# Fitting a two-helix minibinder to a HEAT repeat protein

The target is a HEAT repeat domain-containing protein, and the sequence used here may be just one domain of it. Its binding site is built from several helices and the loops between them, with hydrophobic side chains lying among polar and charged ones.

Target sequence: MRIYFQNASIPTRAANRLKYRLSLKESQARQVTSEVFGYRDWTDLHGELGSKAASALDEACDSATLTERRVYQVSQLLASSVDLHGESADDLVRWWQPSAAHAHEECGDPTETPFAGSKEDLSFQEALSTLAHAVHRPVGHFEQALMTGIHRTENESSLRFVESIADELLSGNRNREPEVARHLLEALASRGLPRSILNLATSLTLGDGGPKDEKRATDLLEQLAESASTPDDLKRIAESRLGTA

The binder is a 72-residue minibinder that lays two helices across this site.

Starting sequence: PSAAEKQELKLALLKAIADLFAVIREEMDERIDRQYSSEKIKAEKRKDLYKNARIFEAVFVEQVFKIIDAMQ

Structure prediction before any mutation:
Amino acid sequence: MRIYFQNASIPTRAANRLKYRLSLKESQARQVTSEVFGYRDWTDLHGELGSKAASALDEACDSATLTERRVYQVSQLLASSVDLHGESADDLVRWWQPSAAHAHEECGDPTETPFAGSKEDLSFQEALSTLAHAVHRPVGHFEQALMTGIHRTENESSLRFVESIADELLSGNRNREPEVARHLLEALASRGLPRSILNLATSLTLGDGGPKDEKRATDLLEQLAESASTPDDLKRIAESRLGTA
Amino acid sequence: PSAAEKQELKLALLKAIADLFAVIREEMDERIDRQYSSEKIKAEKRKDLYKNARIFEAVFVEQVFKIIDAMQ
Repeated sequence: MRIYFQNASIPTRAANRLKYRLSLKESQARQVTSEVFGYRDWTDLHGELGSKAASALDEACDSATLTERRVYQVSQLLASSVDLHGESADDLVRWWQPSAAHAHEECGDPTETPFAGSKEDLSFQEALSTLAHAVHRPVGHFEQALMTGIHRTENESSLRFVESIADELLSGNRNREPEVARHLLEALASRGLPRSILNLATSLTLGDGGPKDEKRATDLLEQLAESASTPDDLKRIAESRLGTA
Repeated sequence: PSAAEKQELKLALLKAIADLFAVIREEMDERIDRQYSSEKIKAEKRKDLYKNARIFEAVFVEQVFKIIDAMQ
């Protein structure tokens, strides 16, 4: 998502705002600003000044273009190596407005910090509820995206994180959504994650999140007990529930 | 979903994920305050906490975006 400029005015203003907000060296601020605008570095950005018709600044974009631009800018800042001092990349970009024509007109004192504040008392359960509501969409849309990605990702940390989400939705006090948990566990279990197979079997036994299916639960427990890759503690649990000694 | 709908979902999830990770960081920051008495050690542990949390947040966002991009 490259933004084309006729001159360095906007990029320099953006780099300076970021520099003072995060107490960066000038070179660090310029590097991150260049990446946020779709360039490899500051030299690459400068080499492209005036090379094409200037991109519309934020105030002149339609909502679809602005949304795509914001997703890109937040993602680039989040992935950058600079210290954000505990502030979220999303909050920073909203304040920063790097590609706006008039970003500073209504901005308060740079030492004012509207970021990070009111979320500090949320439990994990409340944070998950906030996540589900933030999209203003039925849980089905969010779960479908996660389910599709579970089948395609090779990143074990992401699978284990989604497993933690599913566990909380199945058995959590505040964020219990057993129907969504059942769907996530189906996808996670299909990837062979042993704890997800066990939790799906429990869901099927209890009828939690969907119809009871004790035959299928038994098949899953047998799968756990018979697989050489199942951790010993989970094998013992599966064998105990099957009633085998 | 359309390309525009995917981008709107990504933007909403970026905020929600940031809020989730802010809660996690705050809880761990409080644990550092309880577990250590040296301000030097606390500062080192906080620096590590914020760095690692941000790396994991970025990895999680990347995976969520791959999921969204793969939607039909």

Each step below makes one or two mutations in the working design, meaning the best variant so far, and ranks the result against it. All structures and binding outcomes here are computed, not measured.

## The far end of the first helix

The binder's E27 has no stable contact with the target. Does E27M leave predicted binding better or worse than in the starting design?

Far better. M27 settles against the target's I165, E168, L169 and N175. Nearby, the binder's M28 gains contacts with S164 and I165 and its E30 forms a salt bridge with R174, although its F21 loses touch with F161. A flexible, nonpolar side chain probably suits this partly hydrophobic patch better than a glutamate, which would also face the target's negative E168. E27M joins the working design.

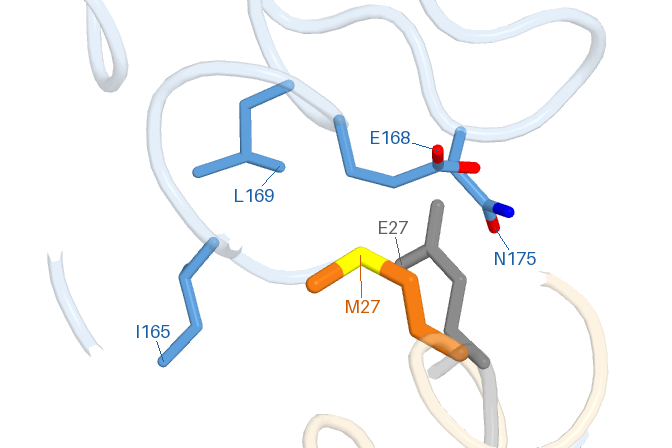
E27M with the old binder laid onto the new pose, showing the old side chain in gray, the new one in orange and target residues I165, E168, L169 and N175 in blue. These views use one predicted model apiece and draw its polar contacts as dashes; the text counts only contacts that most of the models share.

Earlier in the same helix, the binder's L14 rests on the target's V71 and V74. Does L14V, together with M27L at the patch just described, improve predicted affinity?

No, it is far poorer, and both mutations are dropped. The variant has no reliable modelled placement on the target, so its contacts cannot be read. Both replacements shorten a side chain's reach, but this step cannot separate their effects.

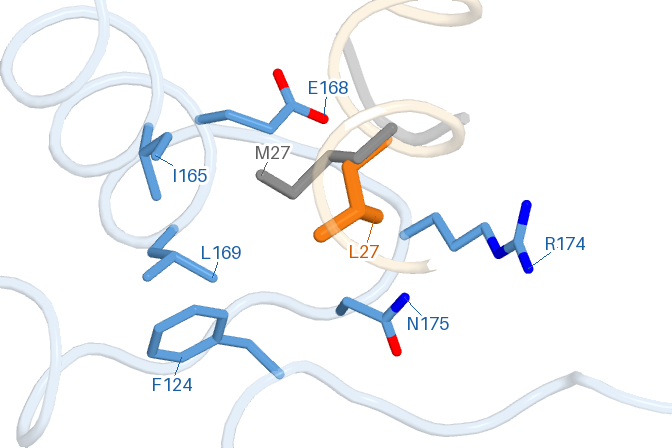
M27L with target residues F124, I165, E168, L169, R174 and N175.

The binder's R34 forms a salt bridge with the target's E168. Would the binder be expected to bind better or worse after R34K?

Neither, it should be similar. Lysine keeps the positive charge but finds no lasting partner, which suggests that this salt bridge contributes little. The working design keeps R34.

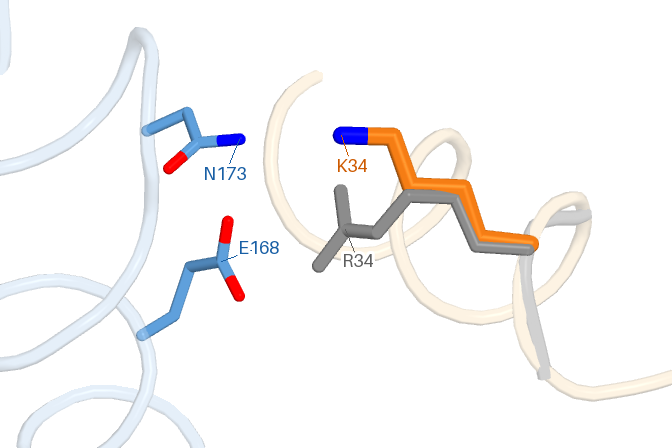
R34K with target residues E168 and N173.

## Side chains along both helices

On the binder's second helix, I55 lies against the target's N155 and S158. Does I55Y make this a weaker binder in the predictions?

Yes, weaker. The tyrosine only grazes the target's G149, R152 and T153. The binder's F60 gains contact with F142, but its N52 loses a backbone hydrogen bond to S158 and its I68 parts from V135. The ring may be too bulky to sit where isoleucine does, and I55 stays.

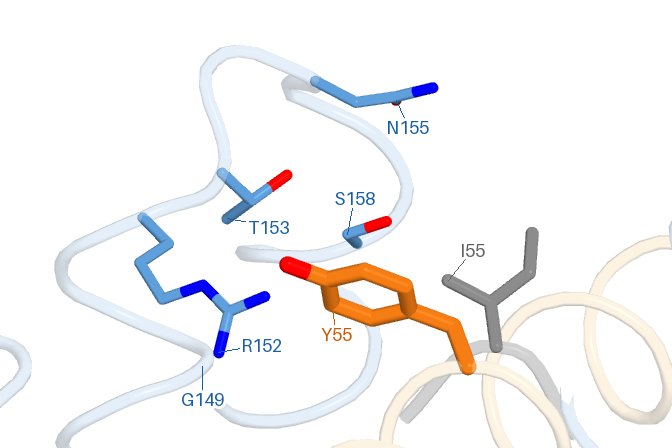
I55Y with target residues G149, R152, T153, N155 and S158.

Suppose L14V is made alone, changing the binder leucine that meets the target's V71 and V74. Would predicted binding become poorer?

Yes, far poorer. Valine holds on to V74 and touches the target's D90, but it loses V71. On the binder's other helix, Y50, N52 and R54 also lose or exchange contacts. Leucine's extra length may help seat both helices, and valine is less comfortable in a helix as well. L14 stays.

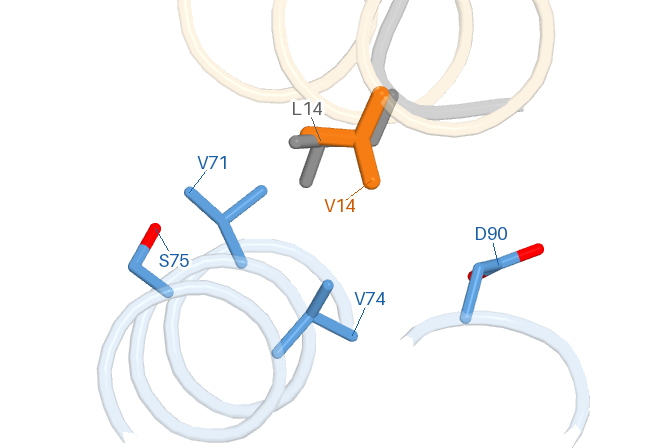
L14V with target residues V71, V74, S75 and D90.

The binder's F56 sits among the target's L146, G149, I150 and V162. Does F56Y leave modelled binding better or worse?

Worse. Tyrosine keeps those neighbours, touches the target's F161 and even forms a hydrogen bond to the backbone of L146. However, the binder's N52 loses its backbone hydrogen bond to S158, and its I68 leaves V135. The new bond may not repay the cost of burying a hydroxyl group in a nonpolar pocket. F56 is retained.

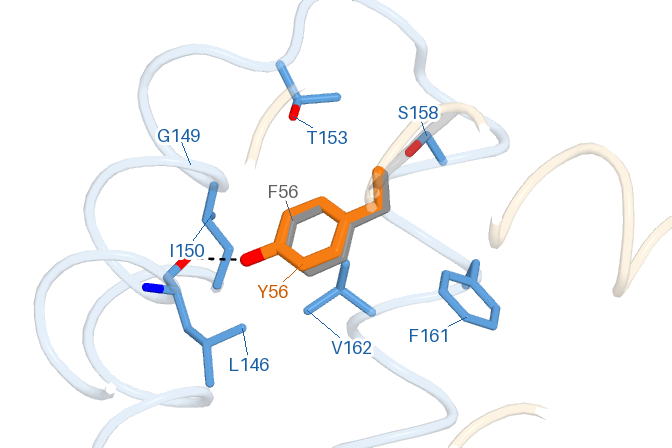
F56Y with target residues L146, G149, I150, T153, S158, F161 and V162.

The binder's L13 touches the target's L131 and V135, while its E30 pairs with R174. Do L13F and E30M together give better predicted affinity?

No, much poorer, so neither is kept. F13 meets V135 and F142 but leaves L131, and M30 lies against R174 with no charge to offer it. The binder's N52 also loses hydrogen bonds to S157 and S158. Crowding by the ring, loss of the salt bridge or both could be responsible.

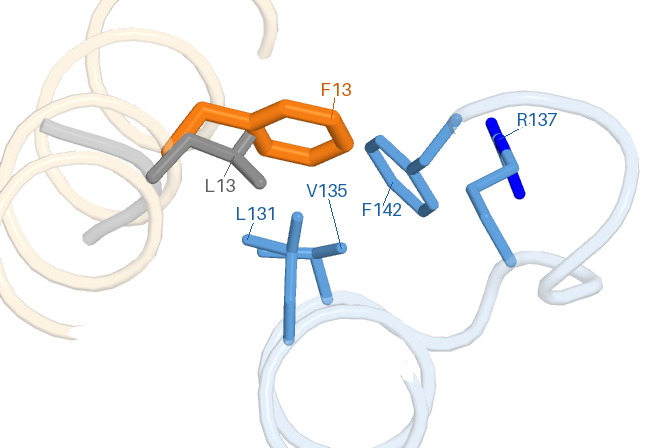
L13F with target residues L131, V135, R137 and F142.

The binder's A22 only brushes the target's K119. Would computed binding be better or worse after A22L?

Neither, it comes out about level. Leucine makes fuller contact with K119, but the binder's K15 now lies close to that same positive charge. Any benefit from the packing may be small or cancelled out, and A22 remains.

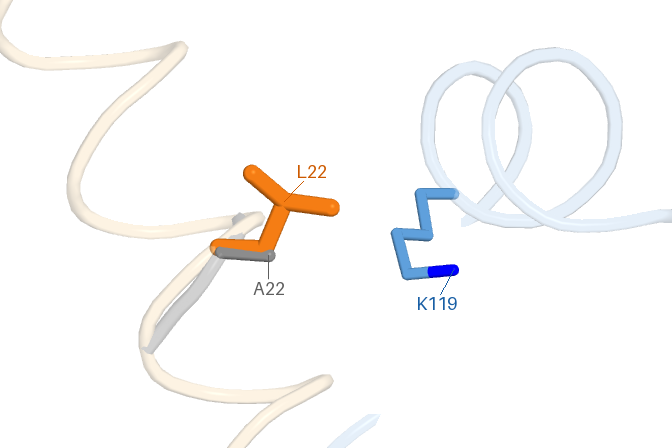
A22L with target residue K119.

## The second helix and the loop beside it

The binder's R54 lies along the target's L78 and L84 and forms hydrogen bonds to the backbone of L78, S80 and V82. Is R54W predicted to weaken binding?

Yes, greatly, and no trustworthy arrangement of the complex emerges. Arginine can donate hydrogen bonds to several backbone carbonyls at once, a job that tryptophan's rigid ring and single NH probably cannot take over. R54 stays.

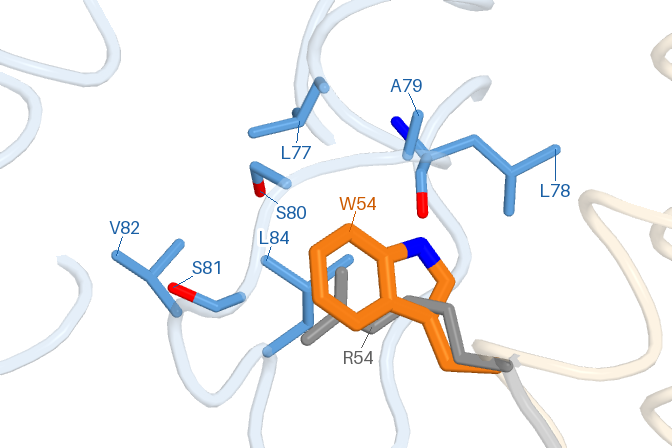
R54W, with the variant laid onto the earlier design's pose, beside target residues L77, L78, A79, S80, S81, V82 and L84.

Suppose the binder carries both L14K, at its contact with the target's V71 and V74, and F56Y, in the pocket around L146 and I150. Would it be expected to bind more poorly?

Yes, far more poorly, and its position on the target becomes uncertain. F56Y alone does less harm, so a charge placed against two valines plausibly adds to the damage, though L14K is not tested by itself. Both mutations are set aside.

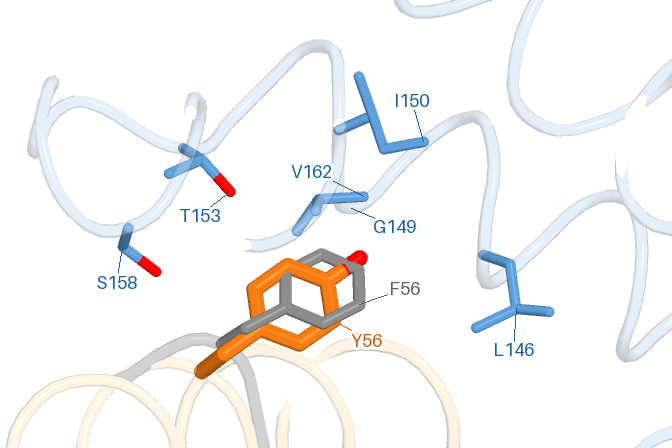
F56Y, with the variant laid onto the earlier design's pose, beside target residues L146, G149, I150, T153, S158 and V162.

The binder's Y50 leans on the target's loop residues H85 and G86, and its F60 touches L131, A145 and L146. Do Y50F and F60I leave predicted binding better or worse?

Far worse. F50 keeps the loop contacts, whereas I60 retains only L146, and the binder's N52 and R54 each give up some hydrogen bonding. The loss of the broad ring at position 60 is a likely cause, but the missing tyrosine hydroxyl cannot be ruled out. Neither mutation goes forward.

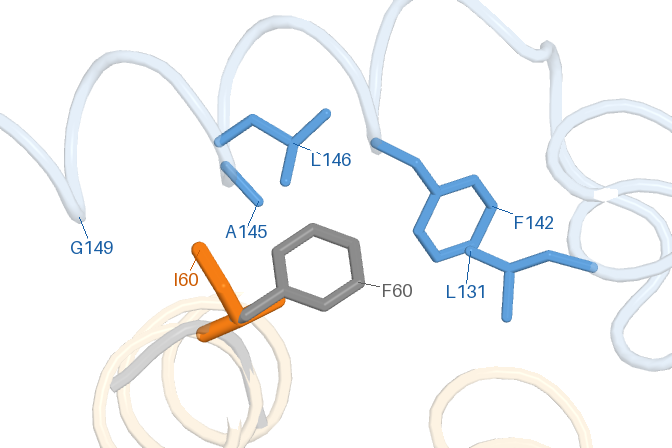
F60I with target residues L131, F142, A145, L146 and G149.

## The middle and start of the first helix

The binder's E26 makes only glancing contact with the target's A116 and K119. Does E26K give better predicted affinity than the working design has?

Yes, better. K26 rests against the target's E120, forms a hydrogen bond to its backbone and makes a salt bridge with D121. Although K119 might seem to call for a negative partner, the two acidic residues after it appear to matter more from this position. E26K joins E27M in the working design.

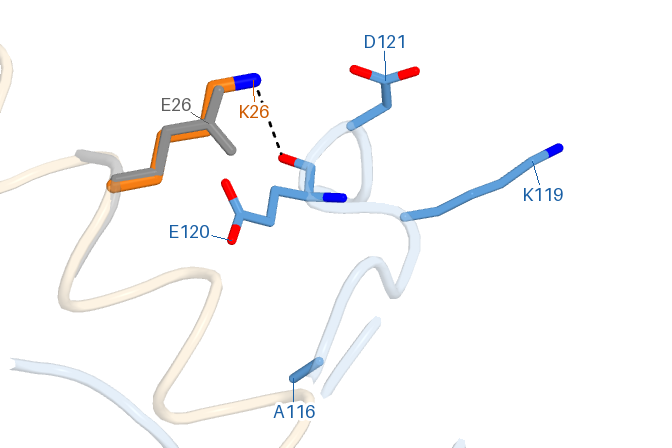
E26K with target residues A116, K119, E120 and D121.

The binder's I17 sits against the target's L131. Would modelled binding be better or worse after I17V?

Neither, it looks about equal. Valine still reaches L131, so isoleucine's extra carbon seems dispensable here. With nothing gained, the working design keeps I17.

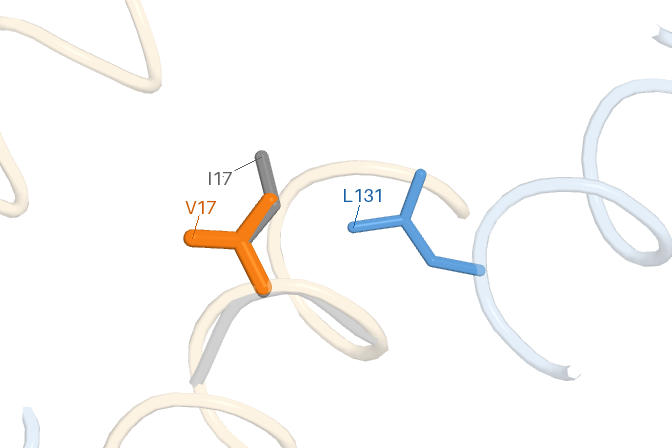
I17V with target residue L131.

The binder's Q7 skims the target's T67, E68 and V71, while its L13 lies against L131 and V135. Do Q7M and L13A together weaken predicted binding?

No, they strengthen it. M7 makes close contact with T67, E68 and V71. A13 hardly reaches L131 and V135, but the binder's V64 now meets L131 and its M71 meets V135. Methionine may improve the local packing, while alanine may let the second helix move in. Neither can be credited alone, and both are carried forward.

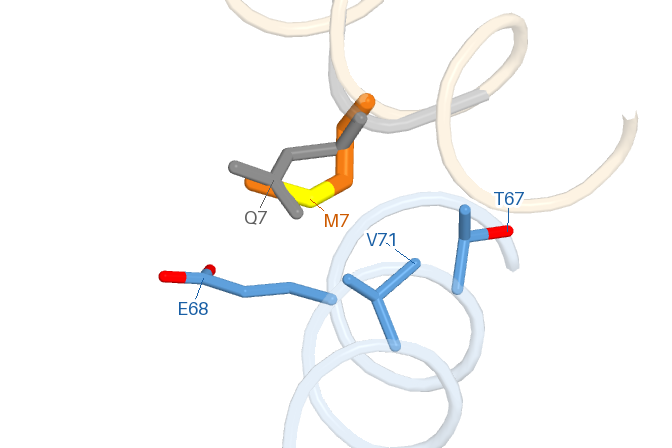
Q7M with target residues T67, E68 and V71.

The binder's D19 is just within reach of the target's K119, and its L49, on the second helix, rests on F161. Suppose D19K and L49M are both present: would predicted binding be poorer?

No, about as good as before. K19 only brushes the target's E120, and M49 keeps the contact with F161. Unlike K26, this lysine forms no salt bridge, which may be why the pair changes so little. Neither mutation is adopted.

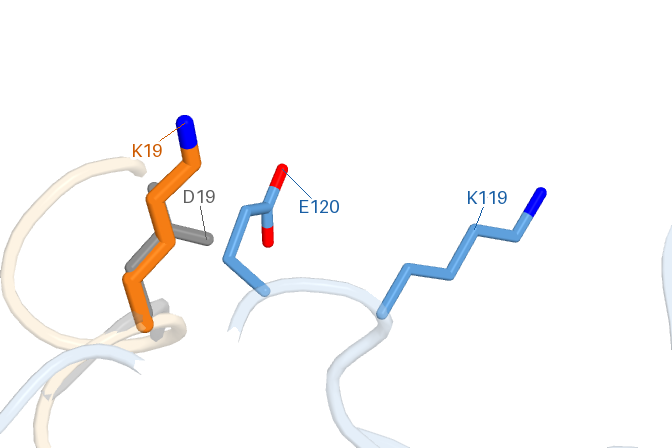
D19K with target residues K119 and E120.

## The whole interface

The best design in the series carries Q7M, L13A, E26K and E27M. It ranks far above the start in predicted binding, and its interface is modelled with confidence.

Final sequence: PSAAEKMELKLAALKAIADLFAVIRKMMDERIDRQYSSEKIKAEKRKDLYKNARIFEAVFVEQVFKIIDAMQ

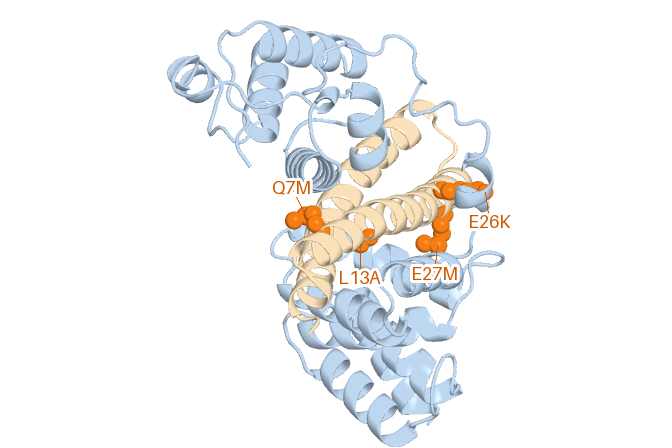
The final complex, with the target in pale blue, the binder in pale orange and the side chains that differ from the start as orange spheres.

The predictions favor hydrophobic side chains matched to the space available. The clearest case is methionine at binder position 27, against the target's I165 and L169. Leucine at 14 spans the target's V71 and V74, isoleucine at 55 fits beside N155 and S158, and phenylalanine at 56 fills the pocket by L146 and I150. Paired mutations also point, less directly, to phenylalanine at 60 and to methionine at 7 combined with alanine at 13.

Charged side chains are favored where they have well-placed partners: arginine at binder position 54 for the target's backbone around S80 and V82, and lysine at 26 for E120 and D121. Binder positions 17, 22 and 34 tolerate the replacements tried, as do 19 and 49 when changed together.

The predictions argue against a glutamate at 27, a shorter side chain at 14, tyrosine at 55 or 56, and tryptophan at 54. A charge at 14 is probably best avoided too, as are the pairings of L13F with E30M and Y50F with F60I.